The surface this binder covers on its target, an acyl-CoA thioesterase from a Planctomycetota bacterium, pairs an exposed β-strand edge with a largely nonpolar patch on a neighboring helix. The binder is a 67-residue minibinder. Every structure and outcome here is a computed view of the interface, not a laboratory measurement.

Target sequence: MPYTCTRRILLNDVDAAGVVFFARLVAIAHEAYELALADAGLSLAKLIHDRGHLLPLVHSESDFKHPLRHGEDVHITVRCARIGSSSYTIAIDLAIPGKGQSVLAASMKQIHACVDRDLGESVPLPPEIRSGLEKLSGGPEVRKSGSLVEPEANP

Starting binder: DDDASVRVAFEDGTFRLTITAPPDFPPSFFFFILDFLYRLFYSGGIDPGVEYDVTEYVRRRLRRLRR

Folding the sequences together gives this model.
Amino acid sequence: MPYTCTRRILLNDVDAAGVVFFARLVAIAHEAYELALADAGLSLAKLIHDRGHLLPLVHSESDFKHPLRHGEDVHITVRCARIGSSSYTIAIDLAIPGKGQSVLAASMKQIHACVDRDLGESVPLPPEIRSGLEKLSGGPEVRKSGSLVEPEANP
Amino acid sequence: DDDASVRVAFEDGTFRLTITAPPDFPPSFFFFILDFLYRLFYSGGIDPGVEYDVTEYVRRRLRRLRR
């Protein structure tokens, strides 16, 4: 099931014009991603430091569609869009709730590789990681104004 | 070094950023790119409907930082 949370845009998130800049948006999304992993039973800190499983970001596609301003509440949805052999794709949507309709402010797809610290190479996803990612997978396709969801053939 | 790419585009009110990097690149690499693109965007250097490949510029800057 997708993970969801609400994050208020604070003074430290914005520039002098009261708008969140790109690097801060990515940091906010990464916080939500780590929380989503925790909700699925995956401690990123333990995976990296205790088990030596590095999960570096190797590809990111980000669309920034609408500015985020100081004092707004952002609704963040995190899901696992794909589980590969040694990689996975995380989809993150940041939306501003409105009267009757949400406004999609940013959409991100991020591919992570699983790297063994000792080997320094990509390795197959350990069963623990795969199982946790499966908990973040599935659920209904999210539909928003403008048909942001592309339903594909599914089992 | 040839595995990294950075592309930017601005079209129909959407700013799109695509980054690919080897697994051994530091996380700060992504934040550096975002800060650079923020400055480029506000300088008016991005034309609507045009995609820019800034990979070599970013690679050069990243190598200097890693030295």

The binder's second strand lies along that edge, where Phe15, Leu17, Ile19 and Ala21 form backbone hydrogen bonds with target Phe64, Ser62, Ser60 and Val58, respectively. Its first helix lays Phe30, Phe31, Leu34 and Tyr38 over the adjoining surface. Each design is made from, and compared with, the best one so far, called the reference.

Introduced into the starting binder, R16L/I19F/P23E is a predicted setback for binding. Binder Arg16 forms a salt bridge with target Asp63 that leucine cannot make, and glutamate brings a charge to the loop where Pro23 rests against target Val58 and Val115. Phe19 also adds bulk to the paired strand. The variant cannot be placed reliably on the target, so each explanation is only a possibility.

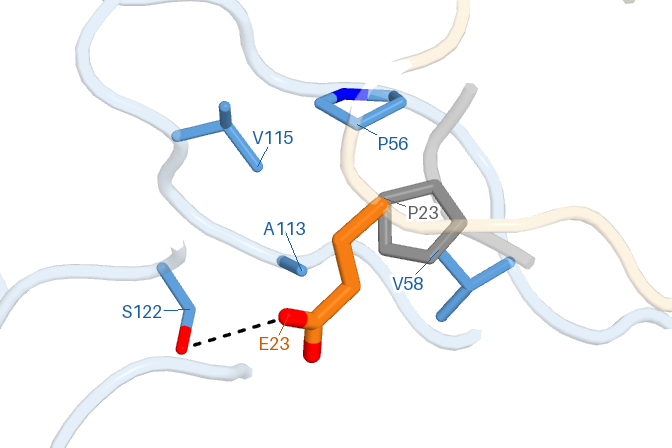
P23E is shown near target Pro56, Val58 and Val115, with the old side chain gray, the new one orange and target residues blue. Each close-up shows one of several predicted models, with close polar atoms joined by dashes; a bond that most other predictions lack is treated as absent in the text.

If you make T14R/L17E/T18E, predicted binding goes down. All three sit on the binder's pairing strand, with Thr14 against target Asp63 and Thr18 grazing target His59, Ser60 and Glu61. No dependable pose emerges, but the glutamates may be poorly tolerated near the target's acidic Glu61 and nonpolar Phe64. The starting binder remains the reference.

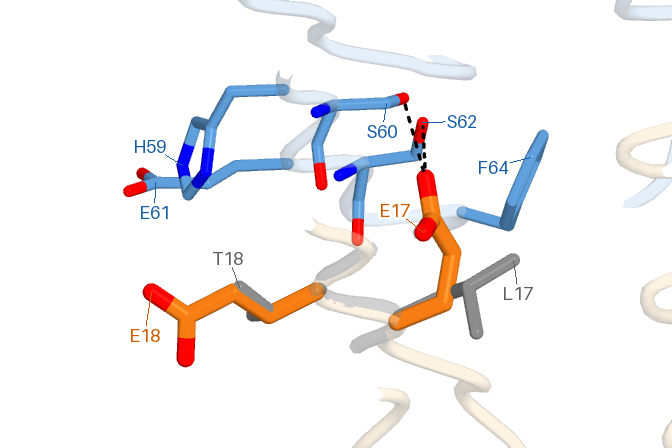
L17E and T18E are shown along target His59, Ser60, Glu61, Ser62 and Phe64.

Following D3G/L17V, the binder is expected to bind more strongly, and it becomes the reference. Loop position 3 has no steady contact before or after. Val17 keeps the backbone bond to target Ser62, while binder Phe30 gains contact with target Val58, and binder Leu34 with target Phe64. Valine suits strands and its smaller size may let the helix settle closer, though neither substitution is tested alone.

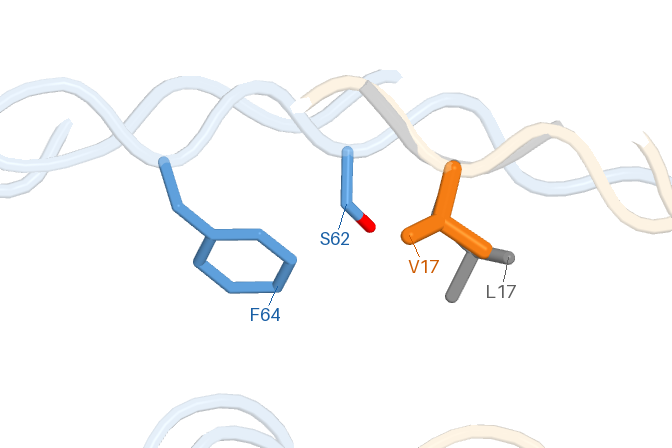
L17V is shown beside target Ser62 and Phe64.

In the case of R16L/F31W/L34I, predicted binding suffers badly. In the reference helix, Phe31 lies against target Val26 and Ala27, and Leu34 against target Ala23, Val26 and Phe64. A larger ring and a β-branched side chain may fit this surface poorly, and Arg16's salt bridge is again removed. The variant's placement is too uncertain to tell these causes apart.

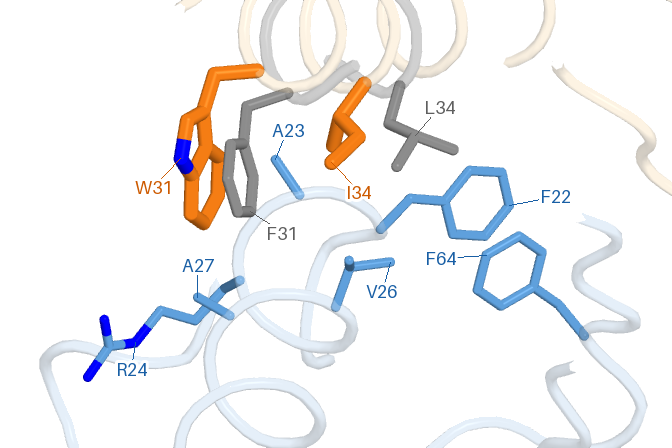
L34I and F31W, laid onto the earlier design's pose, are shown near target Ala23, Val26, Ala27 and Phe64.

With P27I, the modelled association seems to improve. Pro27, in the binder's first helix, has no lasting contact, whereas isoleucine reaches target Leu57. The gain belongs to this substitution alone and plausibly comes from burying nonpolar surface, though removing a proline may also steady the helix. Ile27 is carried forward.

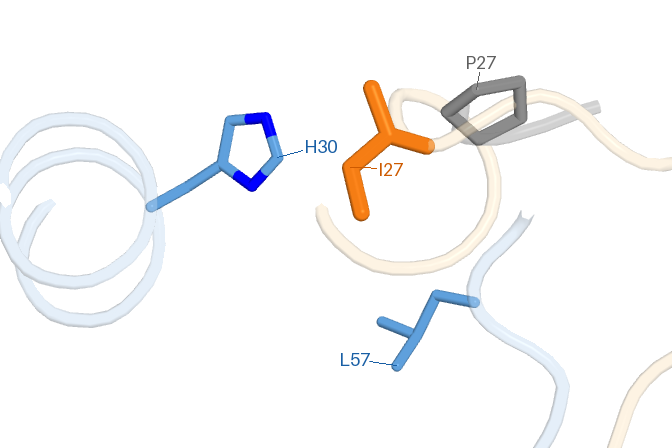
P27I is shown with target His30 and Leu57.

Introduced into this reference, F15L is a computed improvement and is kept. Like phenylalanine, leucine at this strand position nestles against target Phe22 and Phe64 and bonds to the latter's backbone. Binder Phe41 actually loses its contact with target Phe22, so the contacts do not explain the gain.

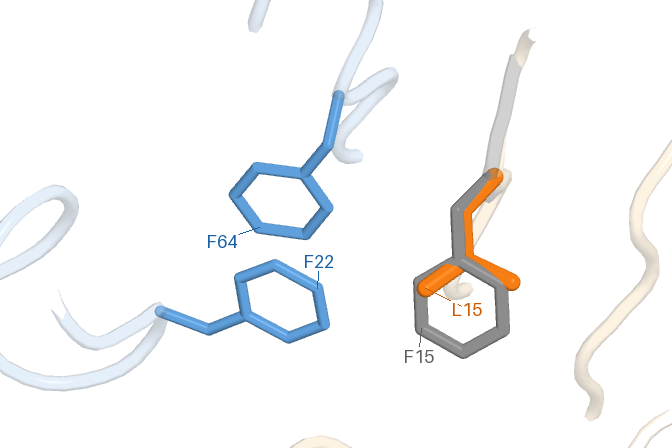
F15L is shown beside target Phe22 and Phe64.

If you make T14E/A21L, predicted binding goes down, and the reference stands. Binder Thr14 touches target Asp63 and Lys65; glutamate forms a salt bridge with the lysine but leaves the aspartate, perhaps repelled by it. Leu21 simply keeps alanine's backbone bond to target Val58, and binder Leu34 loses target Phe64. A new salt bridge does not guarantee a better design.

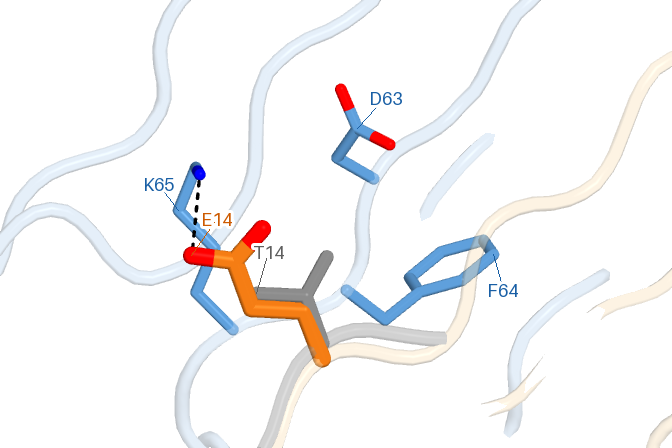
T14E is shown with target Asp63, Phe64 and Lys65.

Following L34F/L37V/Y38Q, the binder is predicted to bind more strongly, and all three helix substitutions are kept. Phe34 retains leucine's contacts with target Phe22, Ala23, Val26 and Phe64 and extends to Ser62, suggesting a better filled hollow between the target's helix and strand. Gln38 still lies against target Phe21 and Phe22, but trades tyrosine's hydrogen bond to target Asp15 for one to the Phe22 backbone. Position 37 gives up a faint touch on that same Phe22, and binder Ile27 loses target His30. The credit belongs to the set.

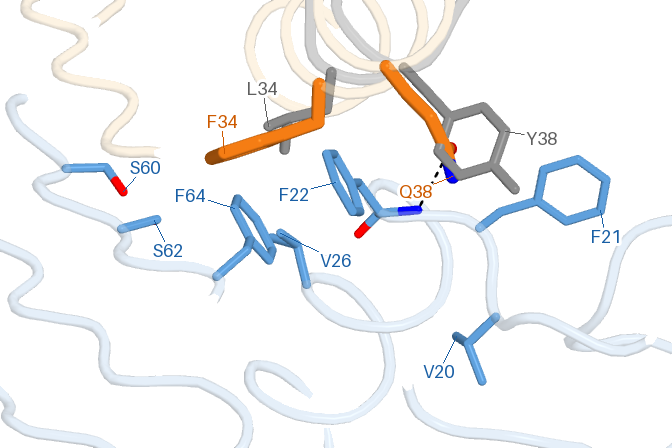
L34F and Y38Q are shown among target Phe21, Phe22, Val26, Ser62 and Phe64.

As for D35E, computed binding is essentially unaffected. Asp35 on the binder's helix only brushes target Ala23, and the longer glutamate rests against it. So modest a contact, with the charge unchanged, apparently adds little, and the reference keeps aspartate.

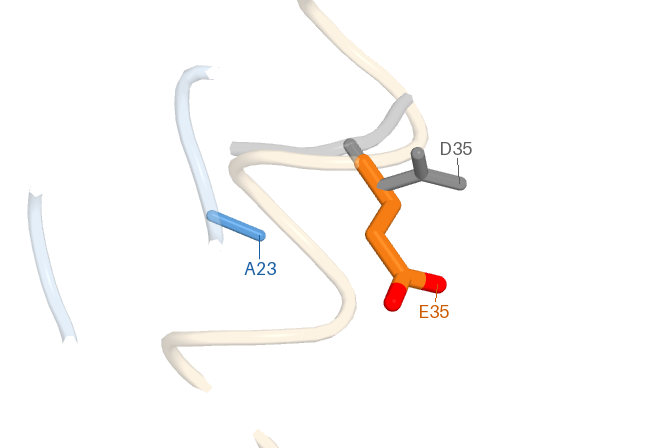
D35E is shown next to target Ala23.

With T14E/T20D/Y52V, the modelled association seems to deteriorate. Glu14 again forms a salt bridge with target Lys65, at the expense of threonine's hydrogen bond to it and contact with target Asp63. Asp20 preserves the hydrogen bond to target His59, and binder loop position 52 has no steady contact either way. Suspicion falls on T14E, although it is not isolated.

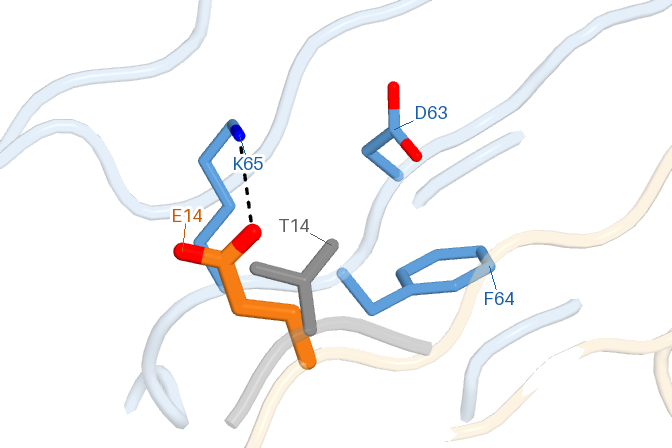
T14E is shown against target Asp63, Phe64 and Lys65.

Introduced into the reference, A21I/F31D/F34E is a large predicted setback. Asp31 scarcely reaches the target, where Phe31 covered target Val26 and Ala27. Glu34 hydrogen-bonds to target Ser62 and still meets Phe22 and Val26, but loses Ala23 and Phe64. Binder Ile21 keeps its backbone bond. The likely cost is replacing rings with carboxylates on a nonpolar patch, where they shed water without finding a countercharge.

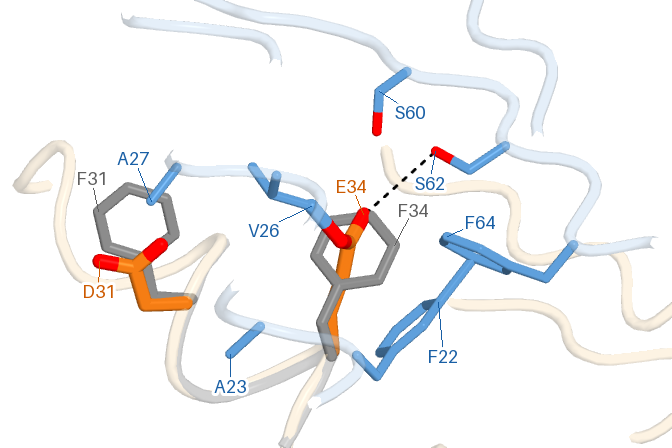
F34E and F31D are shown with target Phe22, Ala23, Val26, Ala27, Ser62 and Phe64.

If you make T20D/A21L/F36V, predicted binding goes up, giving a new reference. Leu21 adds contact with target Leu57 and Val58 to its backbone bond, Asp20 keeps the bond to target His59, and helix position 36 has no steady contact. Elsewhere, binder Phe30 gains target Val26 and binder Phe31 gains target His30, while binder Pro23 shifts from target Val58 to Pro56 and Ile27 leaves target Leu57. Both T20D and A21L appeared earlier in losing designs alongside T14E, so a failed combination need not condemn its members.

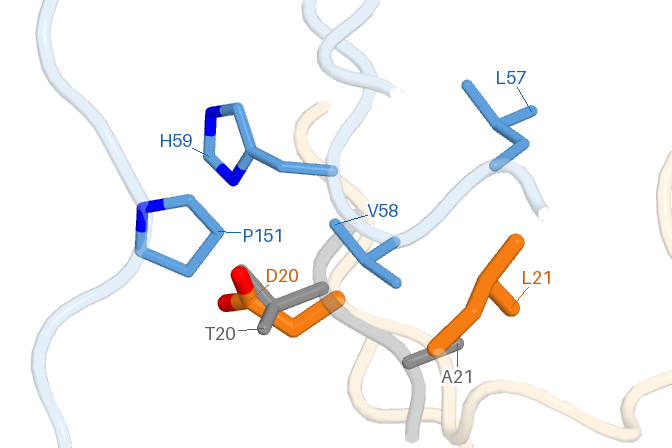
A21L and T20D are shown with target Leu57, Val58 and His59.

Following L21V, the binder is expected to bind about as strongly as before. Valine keeps the backbone bond and the contacts with target Leu57 and Val58, while binder Asp20 settles against target His59 and Pro23 regains target Val58. A smaller branched side chain seems sufficient here, but the reference retains leucine.

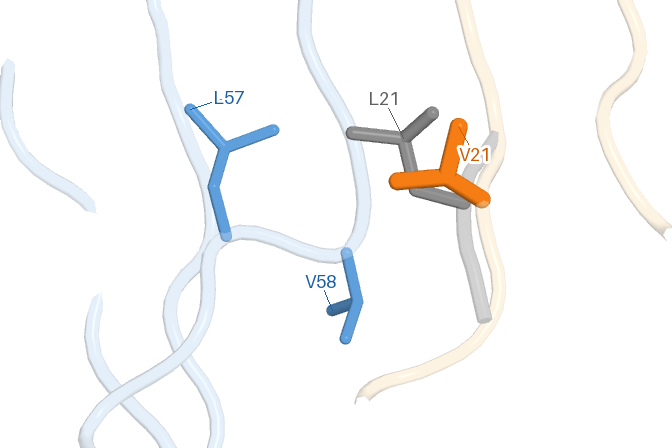
L21V is shown beside target Leu57 and Val58.

In the case of Y42K, predicted binding is largely unaffected, and tyrosine stays. Tyr42 on the binder's helix only skims target Phe22, whereas lysine forms a salt bridge with target Asp15. Water competes well for charges at the rim of an interface, which may be why the pairing brings no clear benefit.

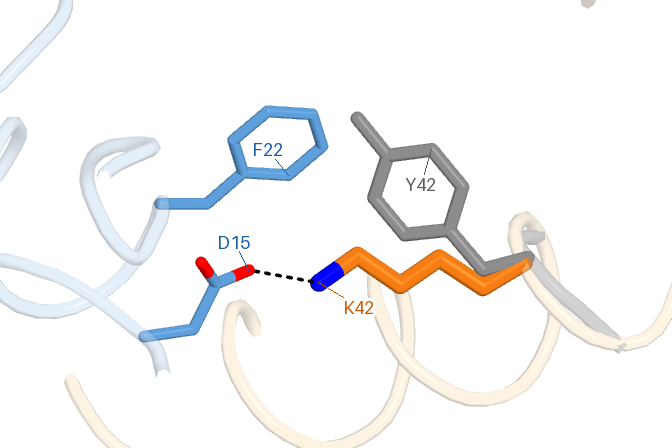
Y42K is shown with target Asp15 and Phe22.

With T14E/T18V/F34E, the modelled association seems to deteriorate. Glu34 holds on to target Ala23 and Val26 but loses Phe22, Ser62 and Phe64. Binder Glu14 repeats its earlier trade, and Leu21 no longer packs against target Leu57 and Val58. New interactions with target Glu61, a contact from Val18 and a salt bridge from Arg16, evidently do not compensate. Losing the ring at 34 is again a plausible cause, alongside T14E.

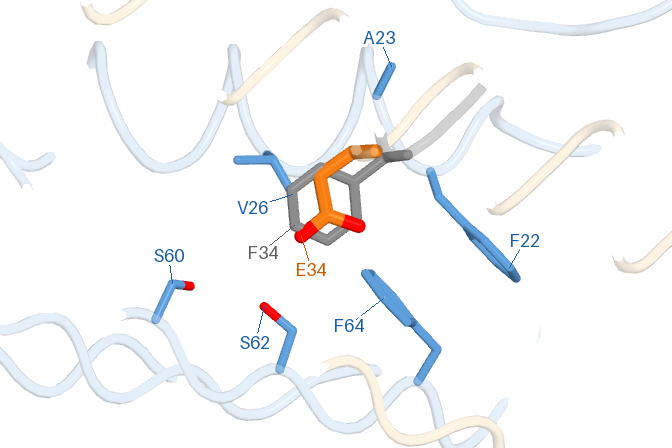
F34E is shown among target Phe22, Ala23, Val26, Ser62 and Phe64.

Introduced alone, I19H is a computed setback. Histidine keeps the backbone pairing with target Ser60, adds contact with that residue and makes a backbone hydrogen bond with target His59. Binder Gln38 also gains a bond to the backbone of target Val20. These additions do not explain the decline; perhaps isoleucine's nonpolar character and preference for strands matter more.

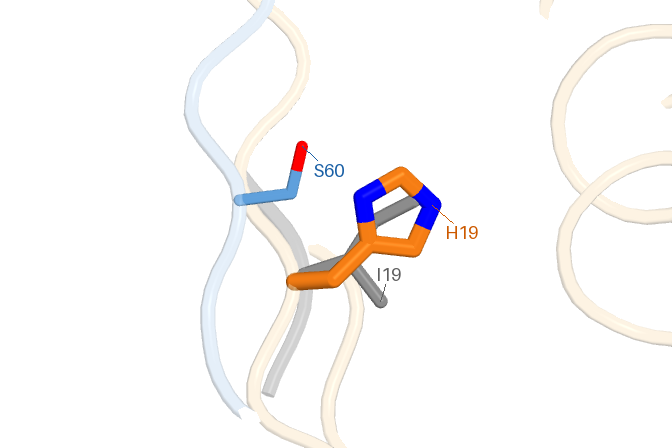
I19H is shown next to target Ser60.

If you make D35E in the current reference, predicted binding stays about where it is. This time both aspartate and glutamate merely graze target Ala23. Similar outcomes in two backgrounds suggest that the length of this acidic side chain matters little.

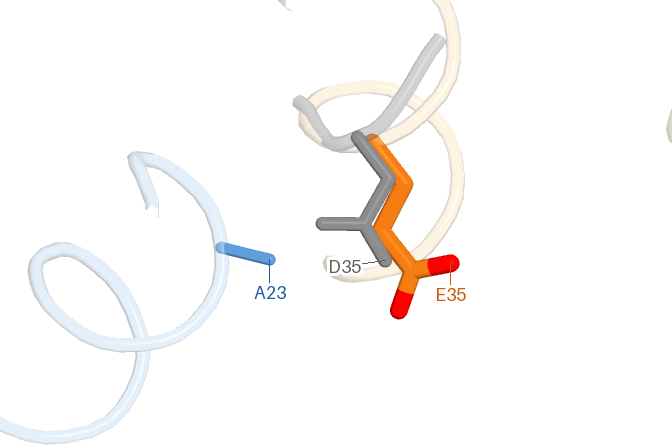
D35E is shown near target Ala23.

The best design overall is the reference produced by T20D/A21L/F36V. It carries D3G/F15L/L17V/T20D/A21L/P27I/L34F/F36V/L37V/Y38Q and is predicted to bind far better than the starting binder, with a confidently modelled interface.

Final binder: DDGASVRVAFEDGTLRVTIDLPPDFPISFFFFIFDVVQRLFYSGGIDPGVEYDVTEYVRRRLRRLRR

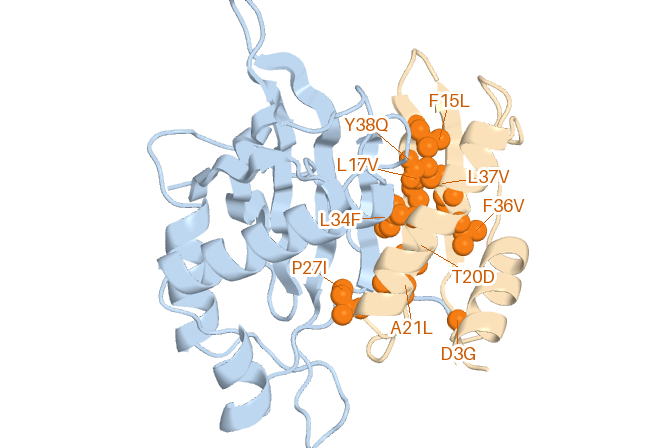
The final complex is shown with the target pale blue, the binder pale orange and the side chains that differ from the start as orange spheres.

Against this target, the predictions favor a binder strand whose positions 15, 17, 19 and 21 pair with the target backbone from Phe64 to Val58 and carry aliphatic side chains: leucine at 15, valine at 17, isoleucine at 19, and leucine or valine at 21. Polar neighbors complete the strand, with Thr14 meeting target Asp63 and Lys65, Arg16 pairing with target Asp63, and Asp20 bonding to target His59.

On the binder's helix, they favor phenylalanines at 30, 31 and 34 over the patch around target Phe22, Val26, Leu57 and Phe64, and isoleucine over proline at 27. Glutamine at 38 can reach the target's Phe22 backbone, while the changes tried at 35 and 42 make little difference. Avoid histidine at 19 and, on the evidence of combined substitutions only, glutamate at 14, loss of Arg16, and acidic residues at 17, 23 and especially 31 and 34. The predictions reward well-fitted nonpolar packing beside an intact strand pairing more than extra salt bridges or hydrogen bonds.